Scientist: The target is a bacterial PspA-associated domain-containing protein: MIVRVSNEGQYRIPDEHQGPLNELDNAVVAAVEADDEDRFHESFEELLQFIRTNGVAVGDDEIESSDVIVPPADLTLTEAAAEFTGDGLIPD

The starting nanobody is: EVQLVESGGGVVQPGGSLRLSCAASGFTSSIDIDYWYRQAAGIERELIASIERVGSTNYVDSVKGRFTISRDNSENTMYLQMNSLRAEDTGLYYCARLTVIRGFVTGPKLYWGQGTLVTVSS

A model of the two together, with the target as the first chain:
């Protein structure tokens, strides 16, 4: 699996890490759905650290497509909520 | 509904130039990366260029210095400027966008355009 972290680069993640990675992502989604700013920042930082720690950096000297894109670390809860609605806007 | 629509393909002589456009509509996410691919007859689709939303680019070696990918986020349109075209650049050119639906890892989606034909011929 190739994961791109926006503005940072790409990481190759071994298949054995996909389960734990999905669990970390689900924690981010749960924090966004709960509208919990502290929990969002904590869970998103943990997700990014997992990618950096368990991934092997892929250099930009050869072009490679990504399977997954993750936003930069400064993403806000409000921005994440807008991304996860599926339609971009919630009228109420 | 989401769409990618390529335009700008055509017939051009070797050494000529073309500019391809990829108009994006219906996308609600601002977390994405855009690609150009090409496919010659009987060959697997080849990734040739990428551009992140913030403007960082990459290219396959065979097009470096000749092709330029760019993006206008306010118009939600991506471009491929192709200069110094060669016969081997002939093929069907696709734009693609990798984006997020719900969950960064569990909800990614790759969208494709229908393609625009580029023919480099004397």
């Amino acid at each position: 699996m190739i994961v791109r972290v926006s503005n940072e680069g790409q990481y190759r993640i071994p298949d054995e890490h996909q389960g734990p990675l999905n669990e970390l992502d689900n924690a981010v989604v749960a924090a966004v759905e709960a509208d919990d700013e502290d929990r969002f920042h904590e869970s998103f930082e943990e997700l990014l650290q997992f990618i950096r720690t368990n991934g092997v950096a892929v250099g930009d000297d050869e072009i490679e497509s990504s399977d997954v894109i993750v936003p930069p670390a400064d993403l806000t809860l409000t921005e994440a909520a807008a991304e996860f609605t599926g339609d971009g806007l919630i009228p109420d | 509904e989401v769409q990618l629509v390529e335009s700008g393909g055509g017939v051009v002589q070797p050494g000529g130039s073309l500019r391809l456009s990829c108009a994006a509509s219906g996308f609600t996410s601002s977390i994405d990366i855009d690609y150009w691919y090409r496919q010659a007859a009987g060959i697997e689709r080849e990734l040739i260029a990428s551009i992140e939303r913030v403007g960082s680019t990459n290219y396959v070696d065979s097009v470096k210095g000749r092709f330029t990918i760019s993006r206008d986020n306010s118009e939600n349109t991506m471009y491929l400027q192709m200069n110094s075209l060669r016969a081997e650049d002939t093929g069907l050119y696709y734009c693609a966008r990798l984006t997020v639906i719900r969950g960064f890892v569990t909800g990614p989606k790759l969208y494709w355009g229908q393609g625009t034909l580029v023919t480099v011929s004397s």

All structures and binding outcomes here are computed rather than measured.

Numbering sequentially along each chain, does the binder's E52D/G103S variant hold onto the target as well as the start?

Colleague: No, it is predicted to hold less well. In CDR2, E52 forms a salt bridge with target R4 and a hydrogen bond to the target's N7 backbone, whereas D52 only grazes R4. In CDR3, S103 gains a hydrogen bond to target D25, but neighbouring R102 loses its salt bridge to target E33. This pair alone cannot tell us which swap costs more.

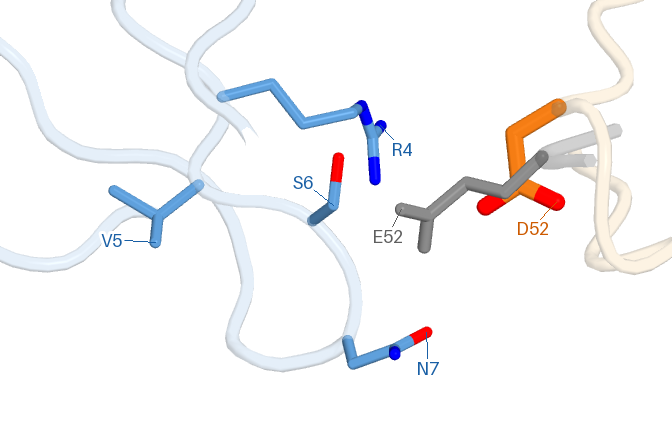
E52D, with the old side chain gray, the new one orange, and target R4, V5, S6 and N7 blue. Only one of the repeated predictions is pictured each time, with dashes for its possible hydrogen bonds; a bond that most other predictions lack is treated as absent in the text.

Scientist: With I101L, would the binder hold on more firmly?

Colleague: No, about as firmly, by prediction. Either side chain at this CDR3 position only brushes target E83, F84 and G86, so there is probably little packing to gain or lose.

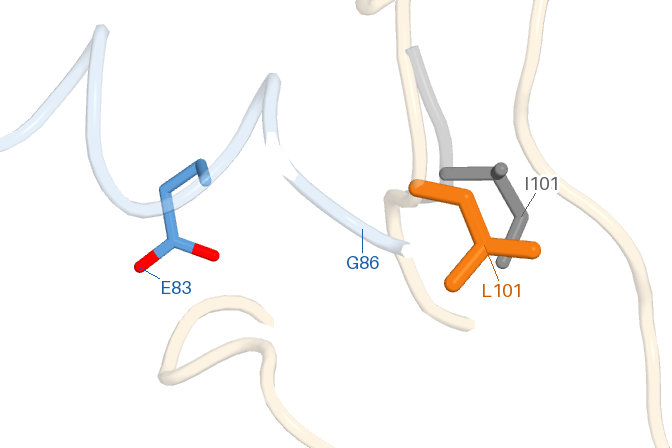
I101L beside target E83 and G86.

Scientist: Were the binder to carry S29R, how would it fare?

Colleague: Likely on par with the start. In CDR1, serine hydrogen-bonds to target E83. Arginine bonds to that residue's backbone and rests against E83 and G86, with no clear predicted benefit from the extra contact.

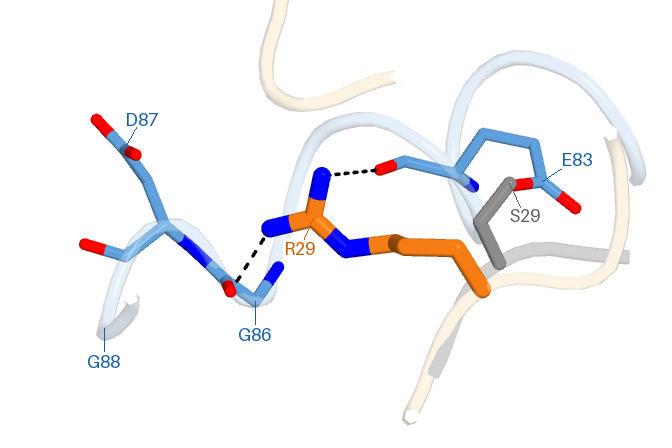
S29R near target E83, G86, D87 and G88.

Scientist: Verdict on P108Y?

Colleague: Strongly detrimental, the prediction says. The CDR3 proline sits against V68 on a target strand, and with tyrosine the binder cannot be placed reliably. The large ring may not fit, though there are no trustworthy new contacts to confirm that.

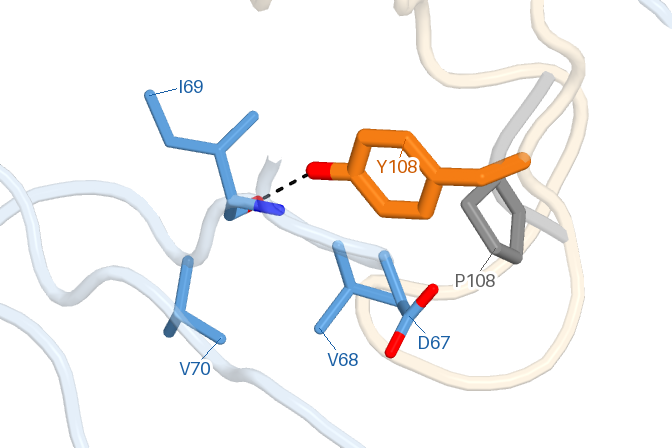
P108Y by target D67, V68, I69 and V70.

Scientist: True or false: E52D alone changes binding very little.

Colleague: False; predicted binding deteriorates. Aspartate keeps the negative charge but is one carbon shorter, and both the salt bridge to target R4 and the bond to the N7 backbone disappear. Reach appears to matter here.

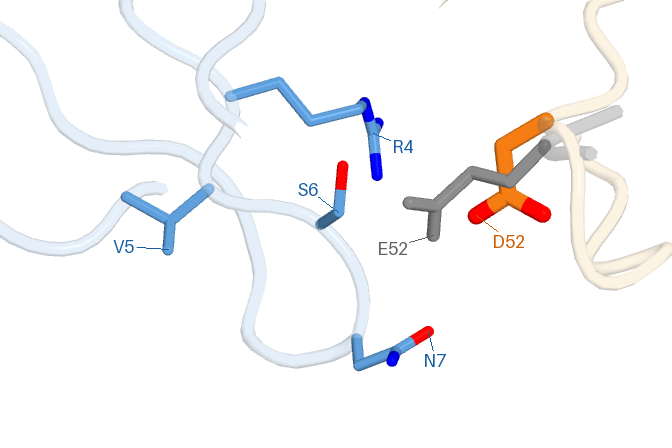
E52D with target R4 through N7.

Scientist: Categorise T28I/Y59T: does it enhance affinity, reduce it or leave it alone?

Colleague: It reduces predicted affinity. Binder T28 in CDR1 lies against target D87, while Y59 in CDR2 just grazes target I63. The variant has no dependable bound arrangement, so I cannot single out either swap.

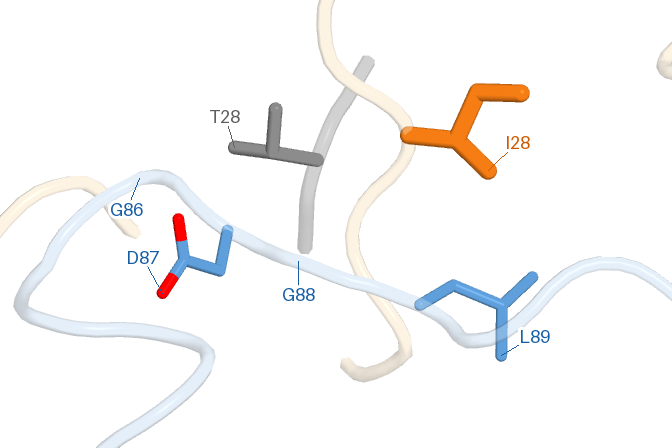
T28I near target G86, D87, G88 and L89.

Scientist: Does the E52N variant hold on as well as the start?

Colleague: No, it is predicted to hold far less well, and its placement is uncertain. Asparagine lacks both glutamate's length and its charge, which plausibly leaves it an even poorer partner for target R4 than aspartate.

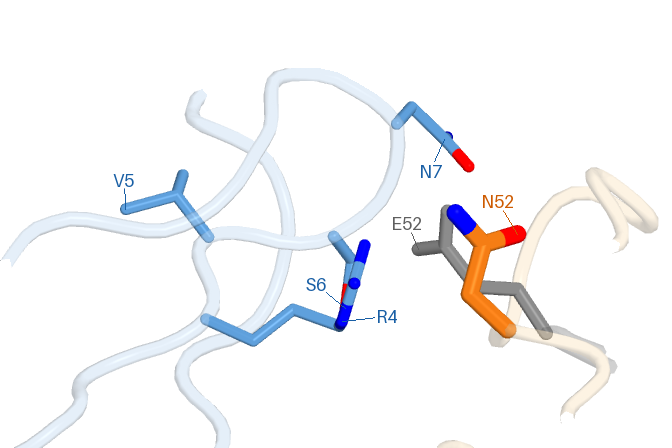
E52N laid onto the earlier design's pose, with target R4 through N7.

Scientist: Would G103S alone make the binder hold more firmly?

Colleague: Yes, more firmly in the prediction, and this becomes the working design. Glycine hardly touches the target, whereas serine's hydroxyl hydrogen-bonds to D25 on a target helix. That apparently outweighs binder R102 losing target V29 and E33, and binder T106 losing a bond to D25. It also points to E52D as the liability in the earlier pair.

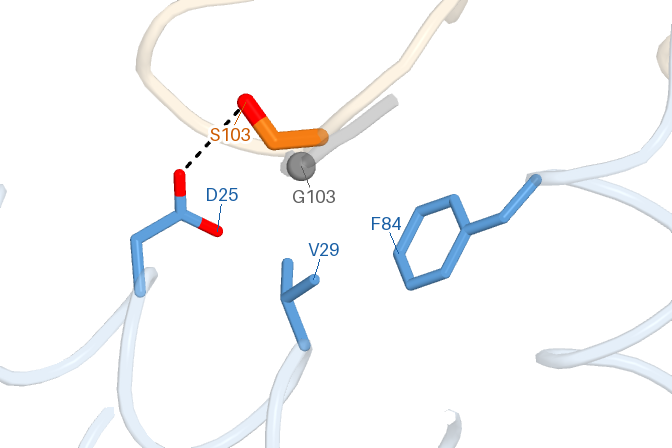
G103S among target D25, V29 and F84.

Scientist: Were the working design to carry T28I/L98V, how would it fare?

Colleague: Likely far worse, with no reliable model of the complex. Binder T28 now has no steady contact, but L98 in CDR3 lies along target S66, D67, V68 and I69. Shorter valine may fail to cover that stretch, although T28I also appears in another losing pair and cannot be cleared.

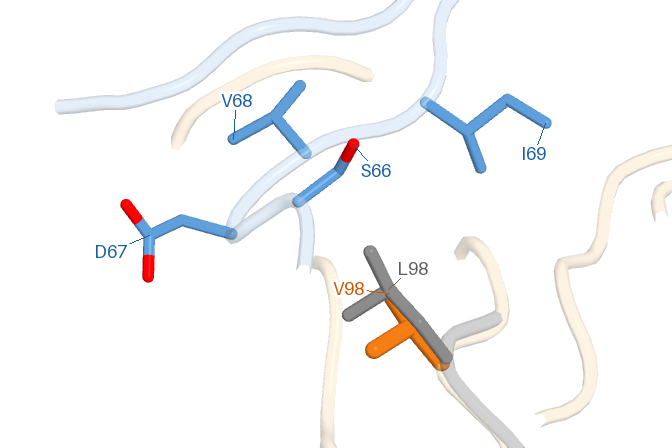
L98V against target S66 through I69.

Scientist: Verdict on G107F/P108N?

Colleague: Predicted to be beneficial, so both swaps join the working design. Neither old residue has a steady contact at this stage, nor does F107. N108 touches target V68 and hydrogen-bonds to the I69 backbone, and an amide suits such an exposed strand edge. Nearby, binder T106 gains a bond to target N22. Still, F107 could be shaping CDR3, so the credit stays with the pair.

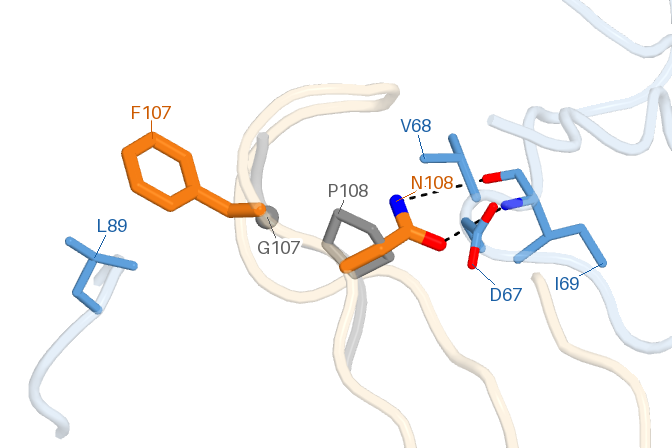
G107F/P108N with target D67, V68, I69 and L89.

Scientist: True or false: L98Y/I101Y makes little difference to binding.

Colleague: False; computed binding deteriorates sharply. Y98 gains a bond to the target's I69 backbone but gives up S66 and D67, while Y101 goes beyond isoleucine's glancing contacts to rest on target L89 and P91. Elsewhere, binder I33, V54 and N58 lose contacts with target R4, N7 and D60, respectively. The added bulk may shift the binder away from that patch.

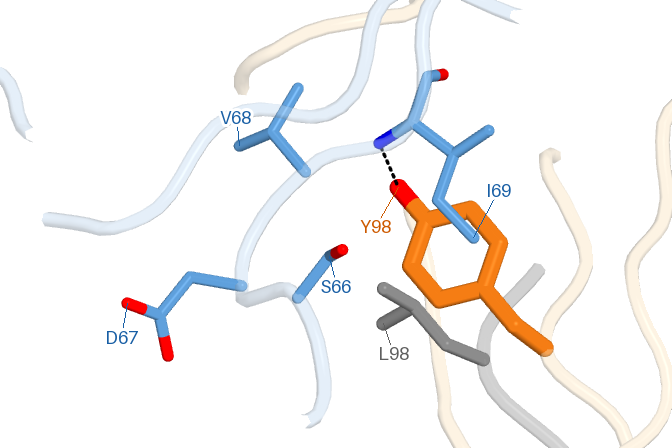
L98Y alongside target S66 through I69.

Scientist: How would you categorise R102Y for affinity?

Colleague: Neutral, as modelled. In the working design, this CDR3 arginine rests on target G88, and tyrosine instead hydrogen-bonds to target E33. It looks like an even trade, and R102 stays.

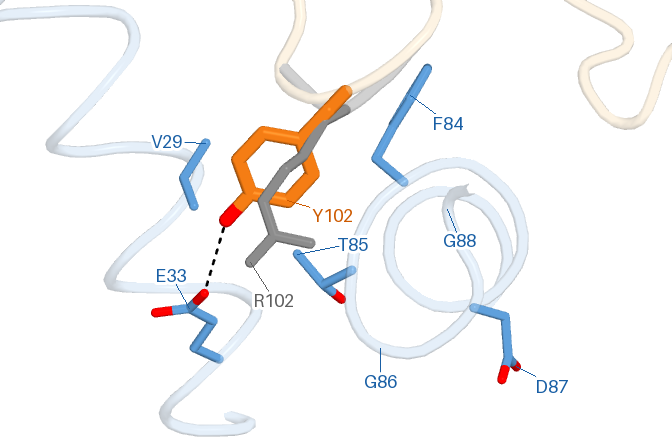
R102Y with target V29, E33 and F84 through G88.

Scientist: Does the S29N/V100W variant hold on as well as the working design?

Colleague: No, it is expected to hold less well. N29 keeps a hydrogen bond to target E83. In CDR3, V100 only skims target I69, whereas tryptophan presses on I69, P71, E83 and F84. However, binder F104 loses target A80, and binder T106 its bond to target N22. The ring may disturb the loop, but its effect is not isolated.

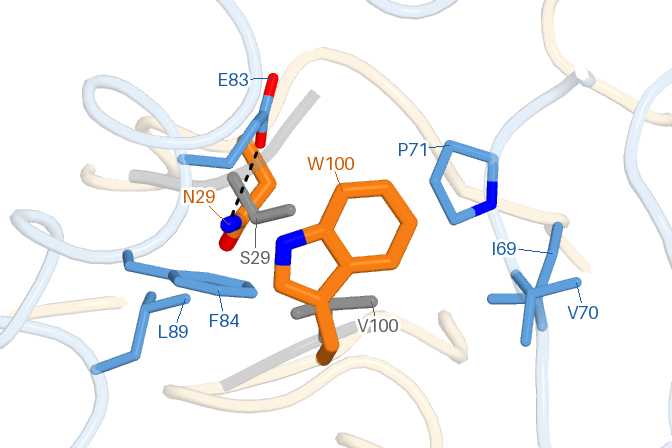
S29N/V100W near target I69, P71, E83 and F84.

Scientist: With I33E, would the binder hold on more firmly?

Colleague: Yes, it is predicted to, and the swap enters the working design. Glutamate at this CDR1 position keeps isoleucine's packing against target R4 and I69, adding a salt bridge to R4 and a hydrogen bond to target S66. Its carbon stem and charged tip seem to suit this partly greasy, partly polar spot. Binder N58 also gains a bond to the target's E62 backbone.

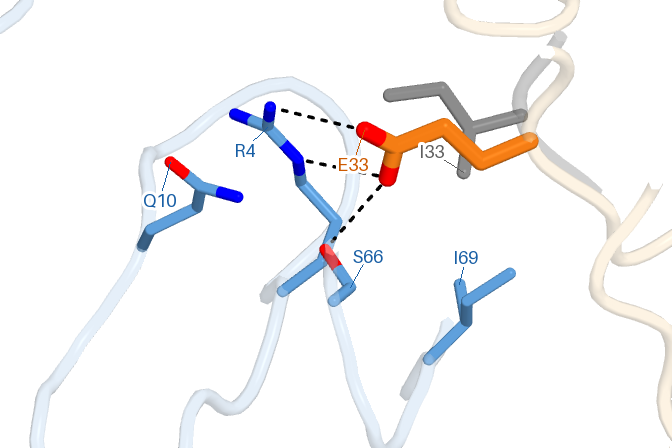
I33E among target R4, Q10, S66 and I69.

Scientist: Were the binder then to carry E33T, how would it fare?

Colleague: Likely far worse than the working design. Threonine retains contact with target I69 but loses R4 and S66, and binder N58's new bond goes too. A short, neutral side chain apparently cannot do glutamate's job.

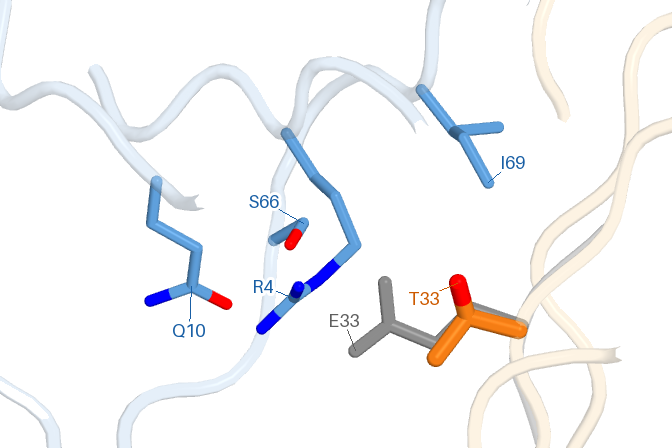
E33T with target R4, Q10, S66 and I69.

Scientist: Verdict on S29G?

Colleague: Neutral in the prediction. Glycine gives up the hydrogen bond to target E83, and binder T106 loses its bond to target N22. Neither seems essential, though the working design keeps serine.

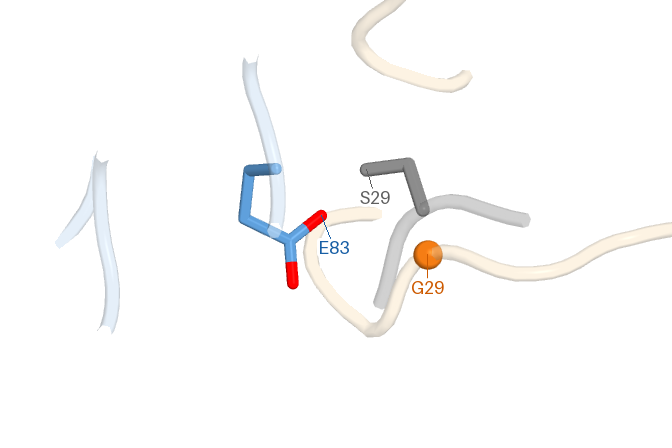
S29G beside target E83.

Scientist: True or false: F104S changes binding very little.

Colleague: True, as predicted. The CDR3 phenylalanine nestles against target F44, P71 and F84, with its backbone bonded to D25. Serine drops that packing but still bonds to D25. Binder S103 switches from D25 to target F84, and binder Y35 gains a bond to target S66. These may compensate, but the contacts do not fully explain why losing the ring costs so little. F104 stays.

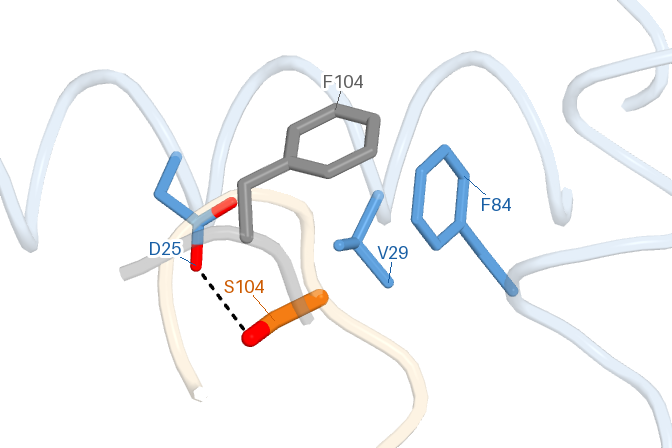
F104S, with the old binder laid onto the new pose, near target D25, V29 and F84.

Scientist: Which affinity category does L98E fall into?

Colleague: Strongly affinity-reducing, by prediction, with no credible bound pose. Leucine covers target S66 through I69. Glutamate would put a negative charge beside the target's acidic D67 and nonpolar V68 and I69, probably a poor match on both counts.

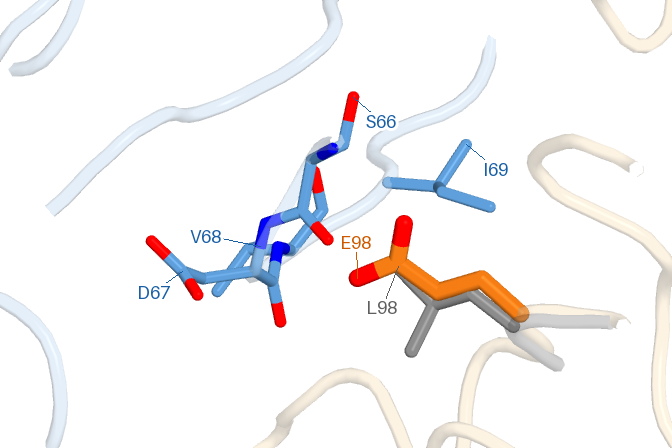
L98E laid onto the earlier design's pose, with target S66 through I69.

Scientist: Does the N58K/L110V variant still hold on as well as before?

Colleague: Yes, about as well in the prediction, so neither swap is kept. In CDR2, N58 bonds to the backbone of target D60 and E62. Lysine keeps the E62 bond and the packing on target I63, and also bonds to target Q10 and the G59 backbone, suggesting an adaptable site. Binder position 110 in CDR3 makes no steady contact either way.

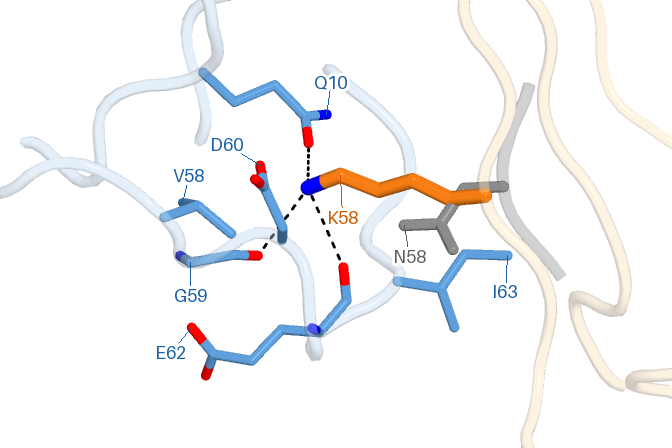
N58K near target Q10, G59, D60, E62 and I63.

Scientist: Which design comes out best overall?

Colleague: The one carrying I33E/G103S/G107F/P108N, which is predicted to bind far better than the start and has a confidently modelled interface. Its sequence is: EVQLVESGGGVVQPGGSLRLSCAASGFTSSIDEDYWYRQAAGIERELIASIERVGSTNYVDSVKGRFTISRDNSENTMYLQMNSLRAEDTGLYYCARLTVIRSFVTFNKLYWGQGTLVTVSS

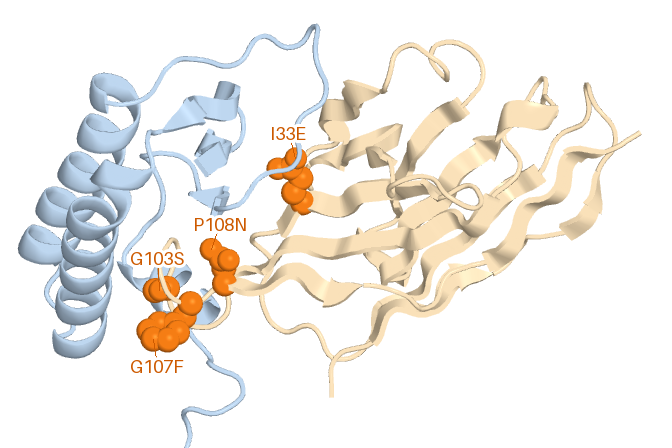
The whole final complex, with the target pale blue, the binder pale orange and the side chains that differ from the start as orange spheres.

Scientist: So what does this target want from a binder?

Colleague: The predictions favor glutamates at binder positions 33 and 52, both long enough to pair with target R4. They favor leucine at binder 98 against target S66 through I69, and a small hydrogen-bond donor, serine, at binder 103 facing target D25, which also engages the backbone of binder residues 104 to 106. Binder F107 and N108 are favored as a pair, with the amide meeting the target's backbone, at D67 in the final model.

Binder I31, Y35, L47 and V60 supply further packing, though no swap tests them. Binder positions 29, 58, 101, 102 and 104 each tolerate at least one alternative, so a visible contact is not necessarily a required one.

The predictions argue against shortening either glutamate, placing a negative charge at binder 98 or putting tyrosine at 108. Valine or tyrosine at 98, tryptophan at 100, tyrosine at 101 and isoleucine at 28 also warrant caution, although that evidence comes only from paired swaps. Overall, they favor polar groups that reach a matching partner while the existing packing along the target strand stays intact.